Researcher: An arginine sits beside a stretch of greasy strand residues on this target, subunit F of an archaeal V-type ATP synthase.

The target sequence: MNKMAVIGDSETVLPYKAFGFMTFSTTSAECDGIIRKLMSDEEYRIIFIMEEYAEALRDVLKELRASERTFPIVIEVPGIRGSKGNGQEKIKKIVERAVGMDIFSKED

The starting binder, an 83-residue minibinder: SWKKKLKELISPSFDYYFENYDPEELAELLIEIVEENEDEEYDEIVEKAAKELKKYSDKPFKDLRKFARAMVELYFIFEEAAQ

Predicted starting complex, target first:
Amino acid sequence: MNKMAVIGDSETVLPYKAFGFMTFSTTSAECDGIIRKLMSDEEYRIIFIMEEYAEALRDVLKELRASERTFPIVIEVPGIRGSKGNGQEKIKKIVERAVGMDIFSKED
Amino acid sequence: SWKKKLKELISPSFDYYFENYDPEELAELLIEIVEENEDEEYDEIVEKAAKELKKYSDKPFKDLRKFARAMVELYFIFEEAAQ
């Protein structure tokens, strides 16, 4: 009932496993089918989507907004290779702090 | 400790939604609001959080309320898991 999901490319979703998220590594072409399955599953209250996939999900997000459903709540997150240039370093730093390891590079 | 993990989890979302502000500070503010008001009704906690976050964003309030609801939901999920 309180499951959390994240949908994105493999590198972006991986850190969320440490926080108990169900991770769905996919592509822009395939993500619509995945999110629609998750929306039909009453166990997911929160779904994170990589911002780069938001355009591909425009129709399903409009449907959700129009439905007035409280759940699932869909939130965009930055991809590790985000166009603003800050997502990769911020995600990497968060994972390193959360797990106490240098998985990607040297610690601060 | 679970609040520190929660802050780390949600900070990238705050960075995305609140471009001109320190995402860790806003995440901490959200967590403090929920903690200070945890005895209130769920929807009231969400409204208070969204109202405060509106000070930092030009996004429509409806969108900020949805964001705040997700953050509040995560707070209670993490709190429940921590016992």

Modeller: That is the target's Arg45, which the binder's fourth helix meets, while its first helix lies against the target's Tyr16, Phe19 and Glu76. All structures and binding outcomes here are computed, not measured.

Researcher: The first variant has S11M, P60D and E79K, at positions with no steady target contact. Is that likely to hurt the interaction?

Modeller: No, it is predicted to help, and this becomes the incumbent, the best design so far. The new residues make no steady contact either. The binder's Tyr17 gains the target's Ile75 while other packing is lost, so the cause is unclear.

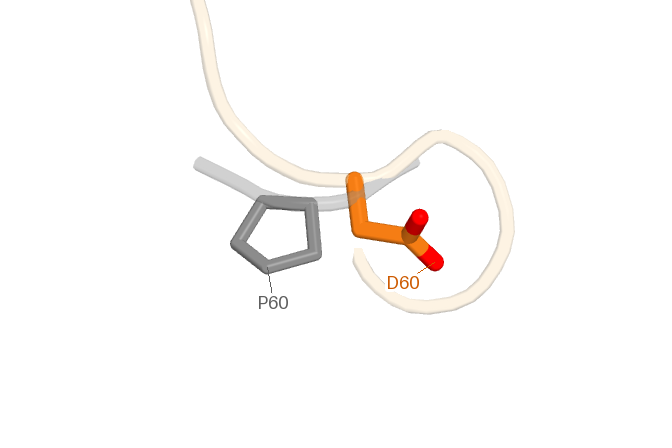
P60D, with no target residue near enough to draw; close-ups show old side chains gray, new ones orange and target residues blue. Only one of the repeated predictions is pictured each time, with dashes for its possible hydrogen bonds; some don't hold up in repeat predictions, and the text doesn't count them.

Researcher: Take Y21V, E73Q and F78V. The binder's Tyr21 has no steady partner, its Glu73 meets the target's Asn2, Arg45 and Ile46, and its Phe78 touches the target's Phe19. True or false: predicted binding weakens.

Modeller: True, greatly, and the incumbent stays. No reliable complex emerges. Losing both a salt bridge and an aromatic contact may be responsible.

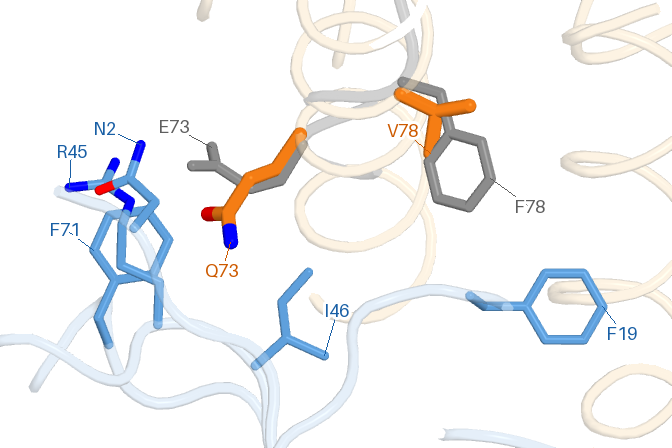
E73Q and F78V laid onto the earlier pose, with target Asn2, Phe19, Arg45, Ile46 and Phe71.

Researcher: With P12Q, which replaces a proline resting on the target's Pro78, does the modelled binder attach better?

Modeller: Yes, and the change is kept. The pose shifts, with the glutamine only grazing the target's Tyr16, Phe19 and Arg97. Proline strains helices, so removing it may let the first helix settle.

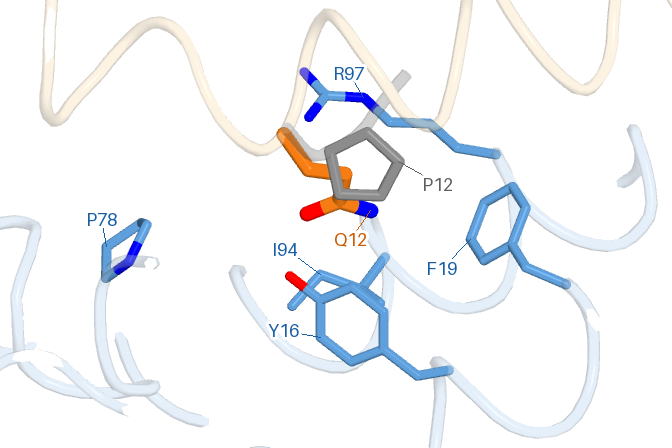
P12Q with target Tyr16, Phe19, Pro78, Ile94 and Arg97.

Researcher: What do D15A, E19P and Y42E do to predicted affinity? Of the old residues, only Tyr42 reaches the target, brushing its Ile73.

Modeller: They raise it, and all are carried forward. In a shifted pose, Ala15 grazes the target's Ile94, Glu42 grazes its Phe71, and Pro19's backbone hydrogen-bonds to its Lys90. The binder's Tyr16 and Tyr17 gain hydrogen bonds too, but no single change can take the credit.

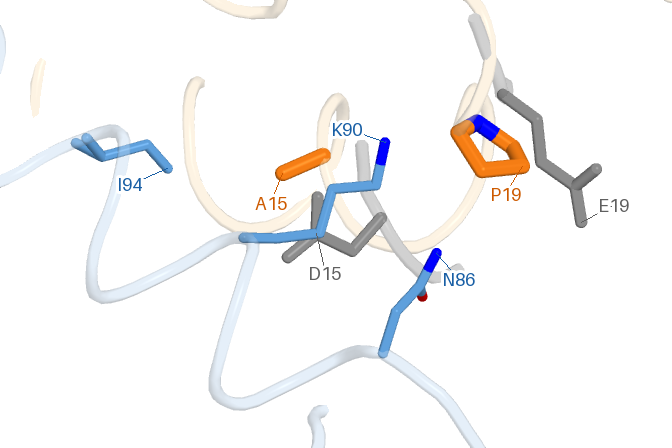
D15A and E19P, the old binder laid onto the new pose, with target Asn86, Lys90 and Ile94.

Researcher: Consider D22H, F67M and I77V. Asp22 has no steady contact, Phe67 skims the target's Ile75, and Ile77 lies against its Asn2 and Met4. Stronger or weaker than the incumbent?

Modeller: Much weaker in the prediction, so it is dropped. His22 and Met67 add no contacts, and Val77 keeps only Met4. The pose moves and the binder's Tyr16 loses its hydrogen bonds to the target's Glu51 and Glu76, which may be the larger cost.

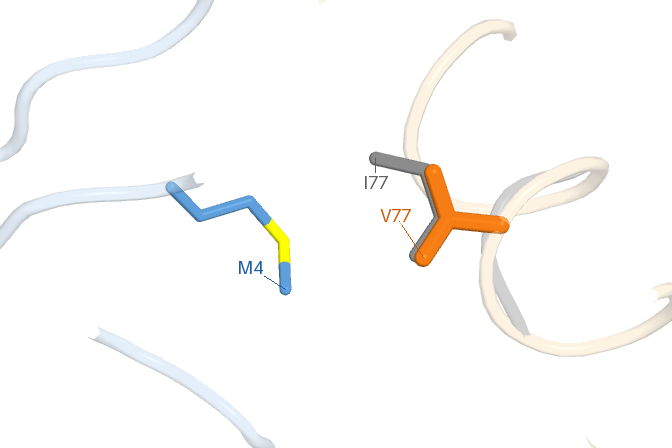
I77V, the old binder laid onto the new pose, with target Met4.

Researcher: Are Q12M, S13F and E73I likely to hurt? Gln12 hydrogen-bonds to the target's Tyr16, Ser13 grazes its Phe48 and Ile75, and Glu73 pairs with its Arg45 and touches Ile46 and Phe71.

Modeller: Yes, predicted binding falls, and the incumbent stands. Met12 contacts the target's Tyr16, Ile94 and Val95, Phe13 its Phe48 and Val77, and Ile73 the same neighbours as before. The extra hydrophobic contact perhaps fails to repay the lost hydrogen bond.

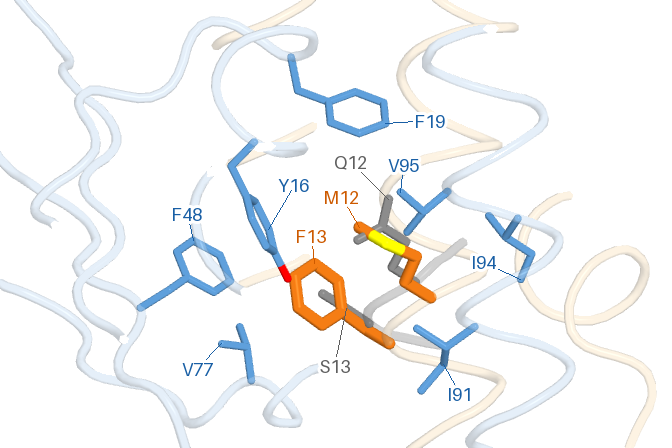
Q12M and S13F with target Tyr16, Phe19, Phe48, Val77, Ile91, Ile94 and Val95.

Researcher: E73T alone replaces that same Arg45-pairing glutamate. True or false: predicted binding weakens.

Modeller: False, it strengthens, giving a new incumbent. Thr73 nestles against the target's Arg45, Ile46 and Phe71, while the binder's Glu42 takes over the salt bridge. That handover also occurs in the isoleucine variant, so it is no guarantee. A small, uncharged side chain probably suits this partly greasy spot.

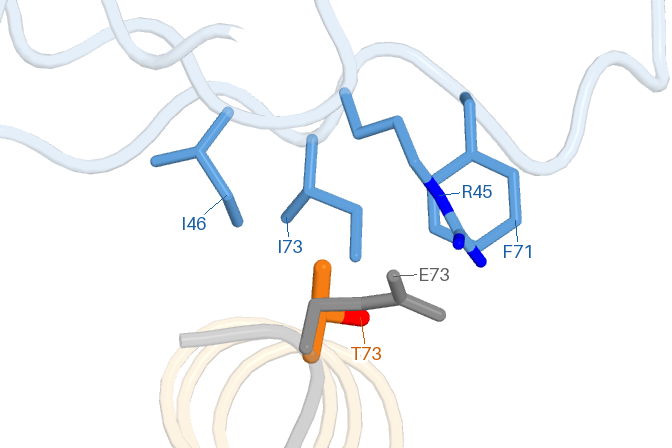
E73T with target Arg45, Ile46, Phe71 and Ile73.

Researcher: L9I, E42Y and T73F replace that threonine, that bridging glutamate, and a leucine lying on the target's Tyr16, Phe19 and Phe21. Does the modelled binder attach better?

Modeller: No, far less well, and the variant is discarded. With no dependable pose, I can only suspect crowding by the new rings and the missing salt bridge.

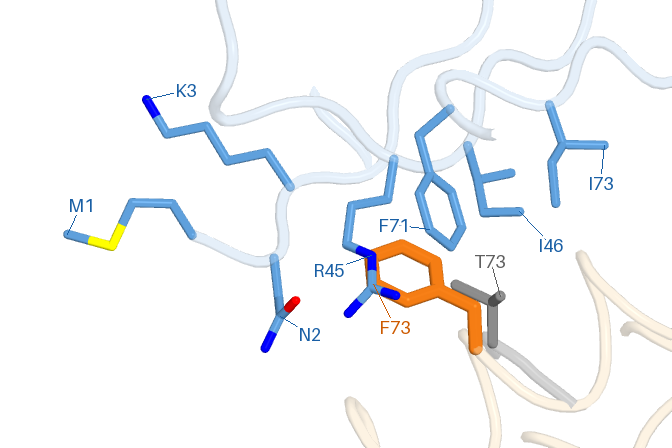
T73F laid onto the earlier pose, with target residues including Arg45, Ile46 and Phe71.

Researcher: What does Y16E do to predicted affinity? The binder's tyrosine hydrogen-bonds to the target's Glu51 and Glu76, and rests against both and Pro78.

Modeller: It reduces it sharply, so tyrosine stays. The glutamate puts a negative charge near Glu51, the pose shifts, and the binder's Tyr17 loses its contacts. Repulsion and the missing ring probably both count.

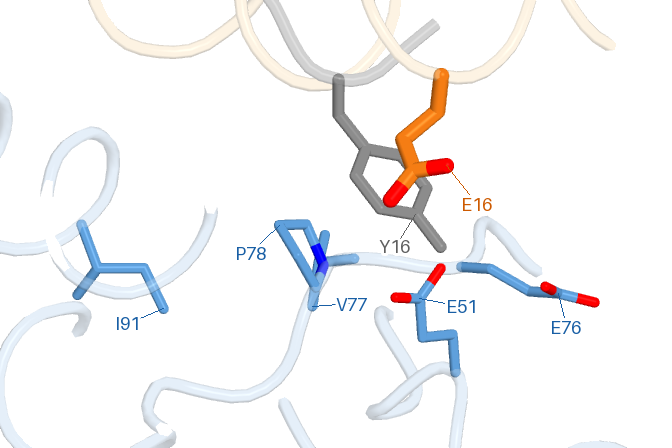
Y16E with target Glu51, Glu76, Val77, Pro78 and Ile91.

Researcher: E40L alters a loop residue with no steady target contact. Stronger or weaker?

Modeller: Neither; it is predicted to be about level and is not adopted. The leucine finds no partner either. The salt bridge from the binder's Glu8 to the target's Arg97 disappears, apparently at little cost.

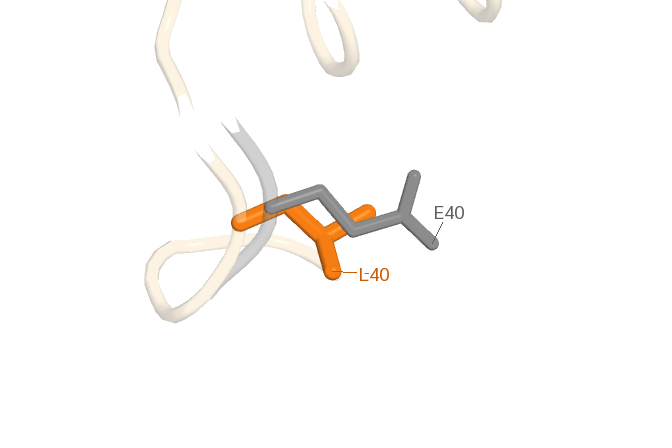
E40L, with no target residue near enough to draw.

Researcher: Is E8S likely to hurt, given Glu8's packing and salt bridge with the target's Arg97?

Modeller: No, the predicted interaction stays about the same, and the incumbent remains. Serine touches the target's Ala98 instead. The bridge looks dispensable, as water-exposed ones often are.

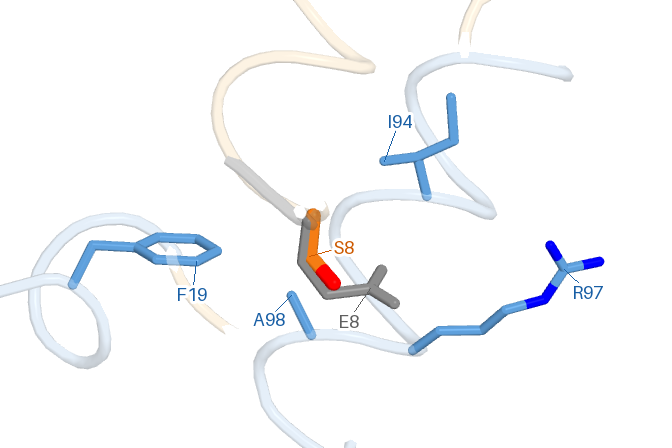
E8S with target Phe19, Ile94, Arg97 and Ala98.

Researcher: Now K4V, L9A and K66F. Lys4 has no steady contact, Leu9 sits on the target's three aromatics, and Lys66 touches its Ile73, near the like-charged Arg65. True or false: predicted binding weakens.

Modeller: True, by a lot, so none is kept. The binder docks differently, with Val4 still free, Ala9 grazing the target's Ile75 and Glu76, and Phe66 on its residues 2 to 4, Arg45 and Ile46. Shrinking the leucine plausibly removes an anchor.

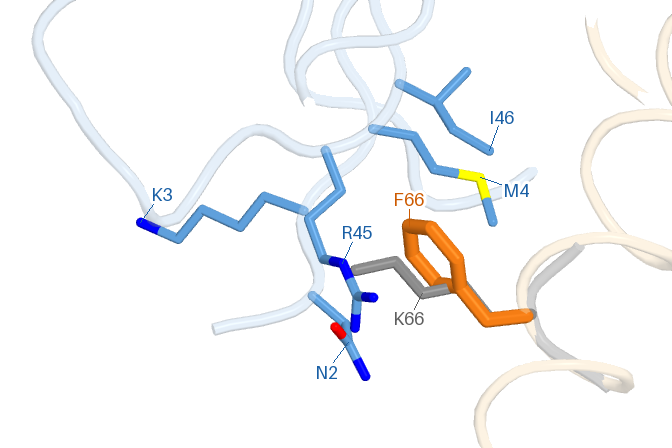
K66F, the old binder laid onto the new pose, with target Asn2, Lys3, Met4, Arg45 and Ile46.

Researcher: Arg69 lies along the target's Thr70, Phe71 and Ile73. After R69Y, does the modelled binder attach better?

Modeller: No, much less well, and arginine stays. Tyrosine retains only Ile73, and the binder's Tyr16 loses packing against the target's glutamates. A stiff ring apparently cannot follow this surface as a long, flexible chain does.

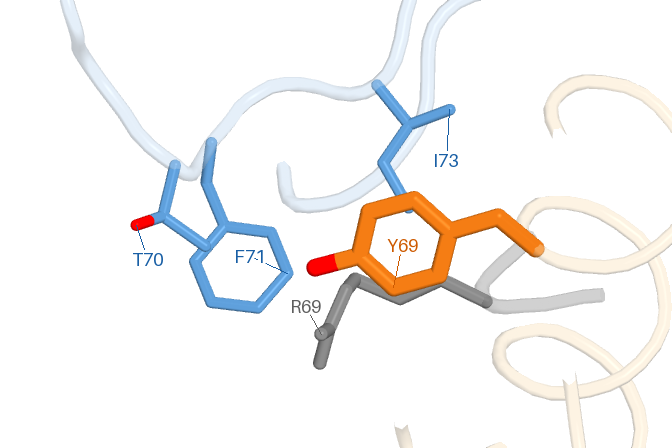
R69Y with target Thr70, Phe71 and Ile73.

Researcher: What does A70K do to predicted affinity? The alanine sits against the target's Ile73 and Ile75.

Modeller: It reduces it steeply, and the change is rejected. No convincing complex forms. A long, charged side chain probably has no room where a methyl group meets those isoleucines.

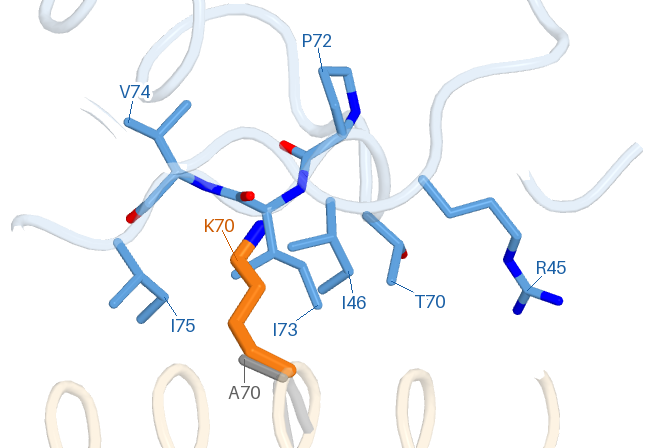
A70K laid onto the earlier pose, with target residues including Ile46, Ile73 and Ile75.

Researcher: L9M, E42R and T73Y replace the leucine on the target's aromatics, the glutamate paired with its Arg45, and the threonine against its Arg45, Ile46 and Phe71. Stronger or weaker?

Modeller: Far weaker by prediction, so the incumbent holds. Tyr73 keeps those neighbours and hydrogen-bonds to Arg45, but Met9 loses the target's Tyr16 and Arg42 has no steady partner. Reversing the charge near Arg45 is one plausible cost.

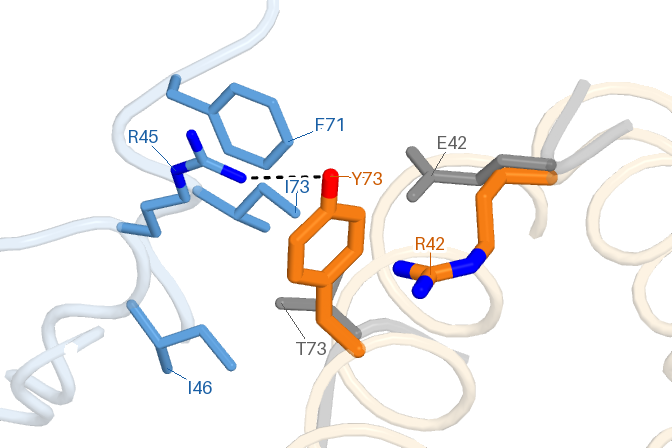
T73Y and E42R with target Arg45, Ile46, Phe71 and Ile73.

Researcher: Are Y16F, F67L and T73E likely to hurt? The tyrosine bonds to the target's Glu51 and Glu76, Phe67 skims its Ile75, and Thr73 touches its Arg45, Ile46 and Phe71.

Modeller: Yes, predicted binding declines, and the variant is set aside. Phe16 keeps the packing without the hydrogen bonds, Leu67 settles on Ile75, and Glu73 takes Arg45 back from the binder's Glu42. The missing hydroxyl and the reversal of E73T may both contribute.

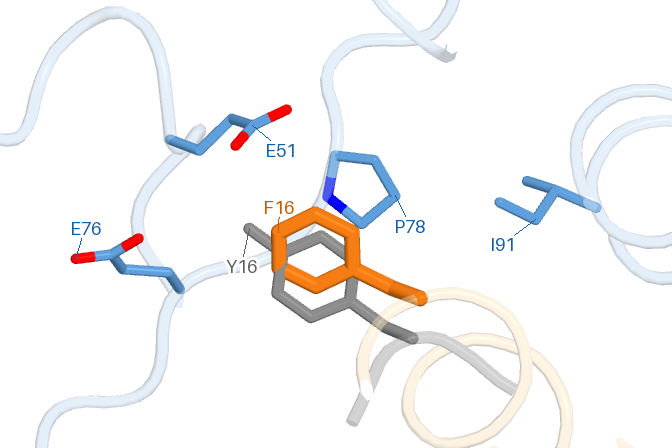
Y16F with target Glu51, Glu76, Pro78 and Ile91.

Researcher: Which design comes out best overall?

Modeller: The one carrying S11M, P12Q, D15A, E19P, Y42E, P60D, E73T and E79K. Its interface is confidently modelled, and it is predicted to bind far better than the start.

The final sequence: SWKKKLKELIMQSFAYYFPNYDPEELAELLIEIVEENEDEEEDEIVEKAAKELKKYSDKDFKDLRKFARAMVTLYFIFKEAAQ

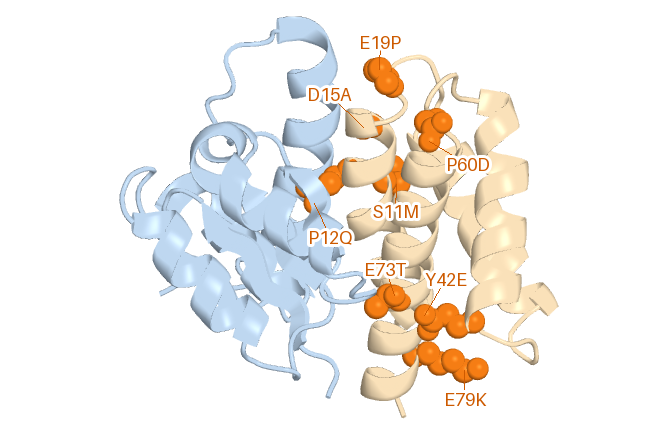
The final complex, target pale blue and binder pale orange, with side chains that differ from the start as orange spheres.

Researcher: What does this target want from a binder?

Modeller: On the binder's first helix, the predictions favor tyrosine at 16, hydrogen-bonding to the target's Glu51 and Glu76, and glutamine over proline at 12. On the fourth, they favor a long, flexible arginine at 69, a tiny alanine at 70 against the target's isoleucines, and a compact threonine at 73.

Less certainly, since these were only changed in groups, they favor leucine at 9 on the target's aromatics, glutamate at 42 for its Arg45, and full-sized hydrophobic residues at 77 and 78 over its Met4. Binder positions 8 and 40 appear tolerant. They argue against an acid at 16, a ring at 69, a long charged chain at 70 and probably aromatics at 73.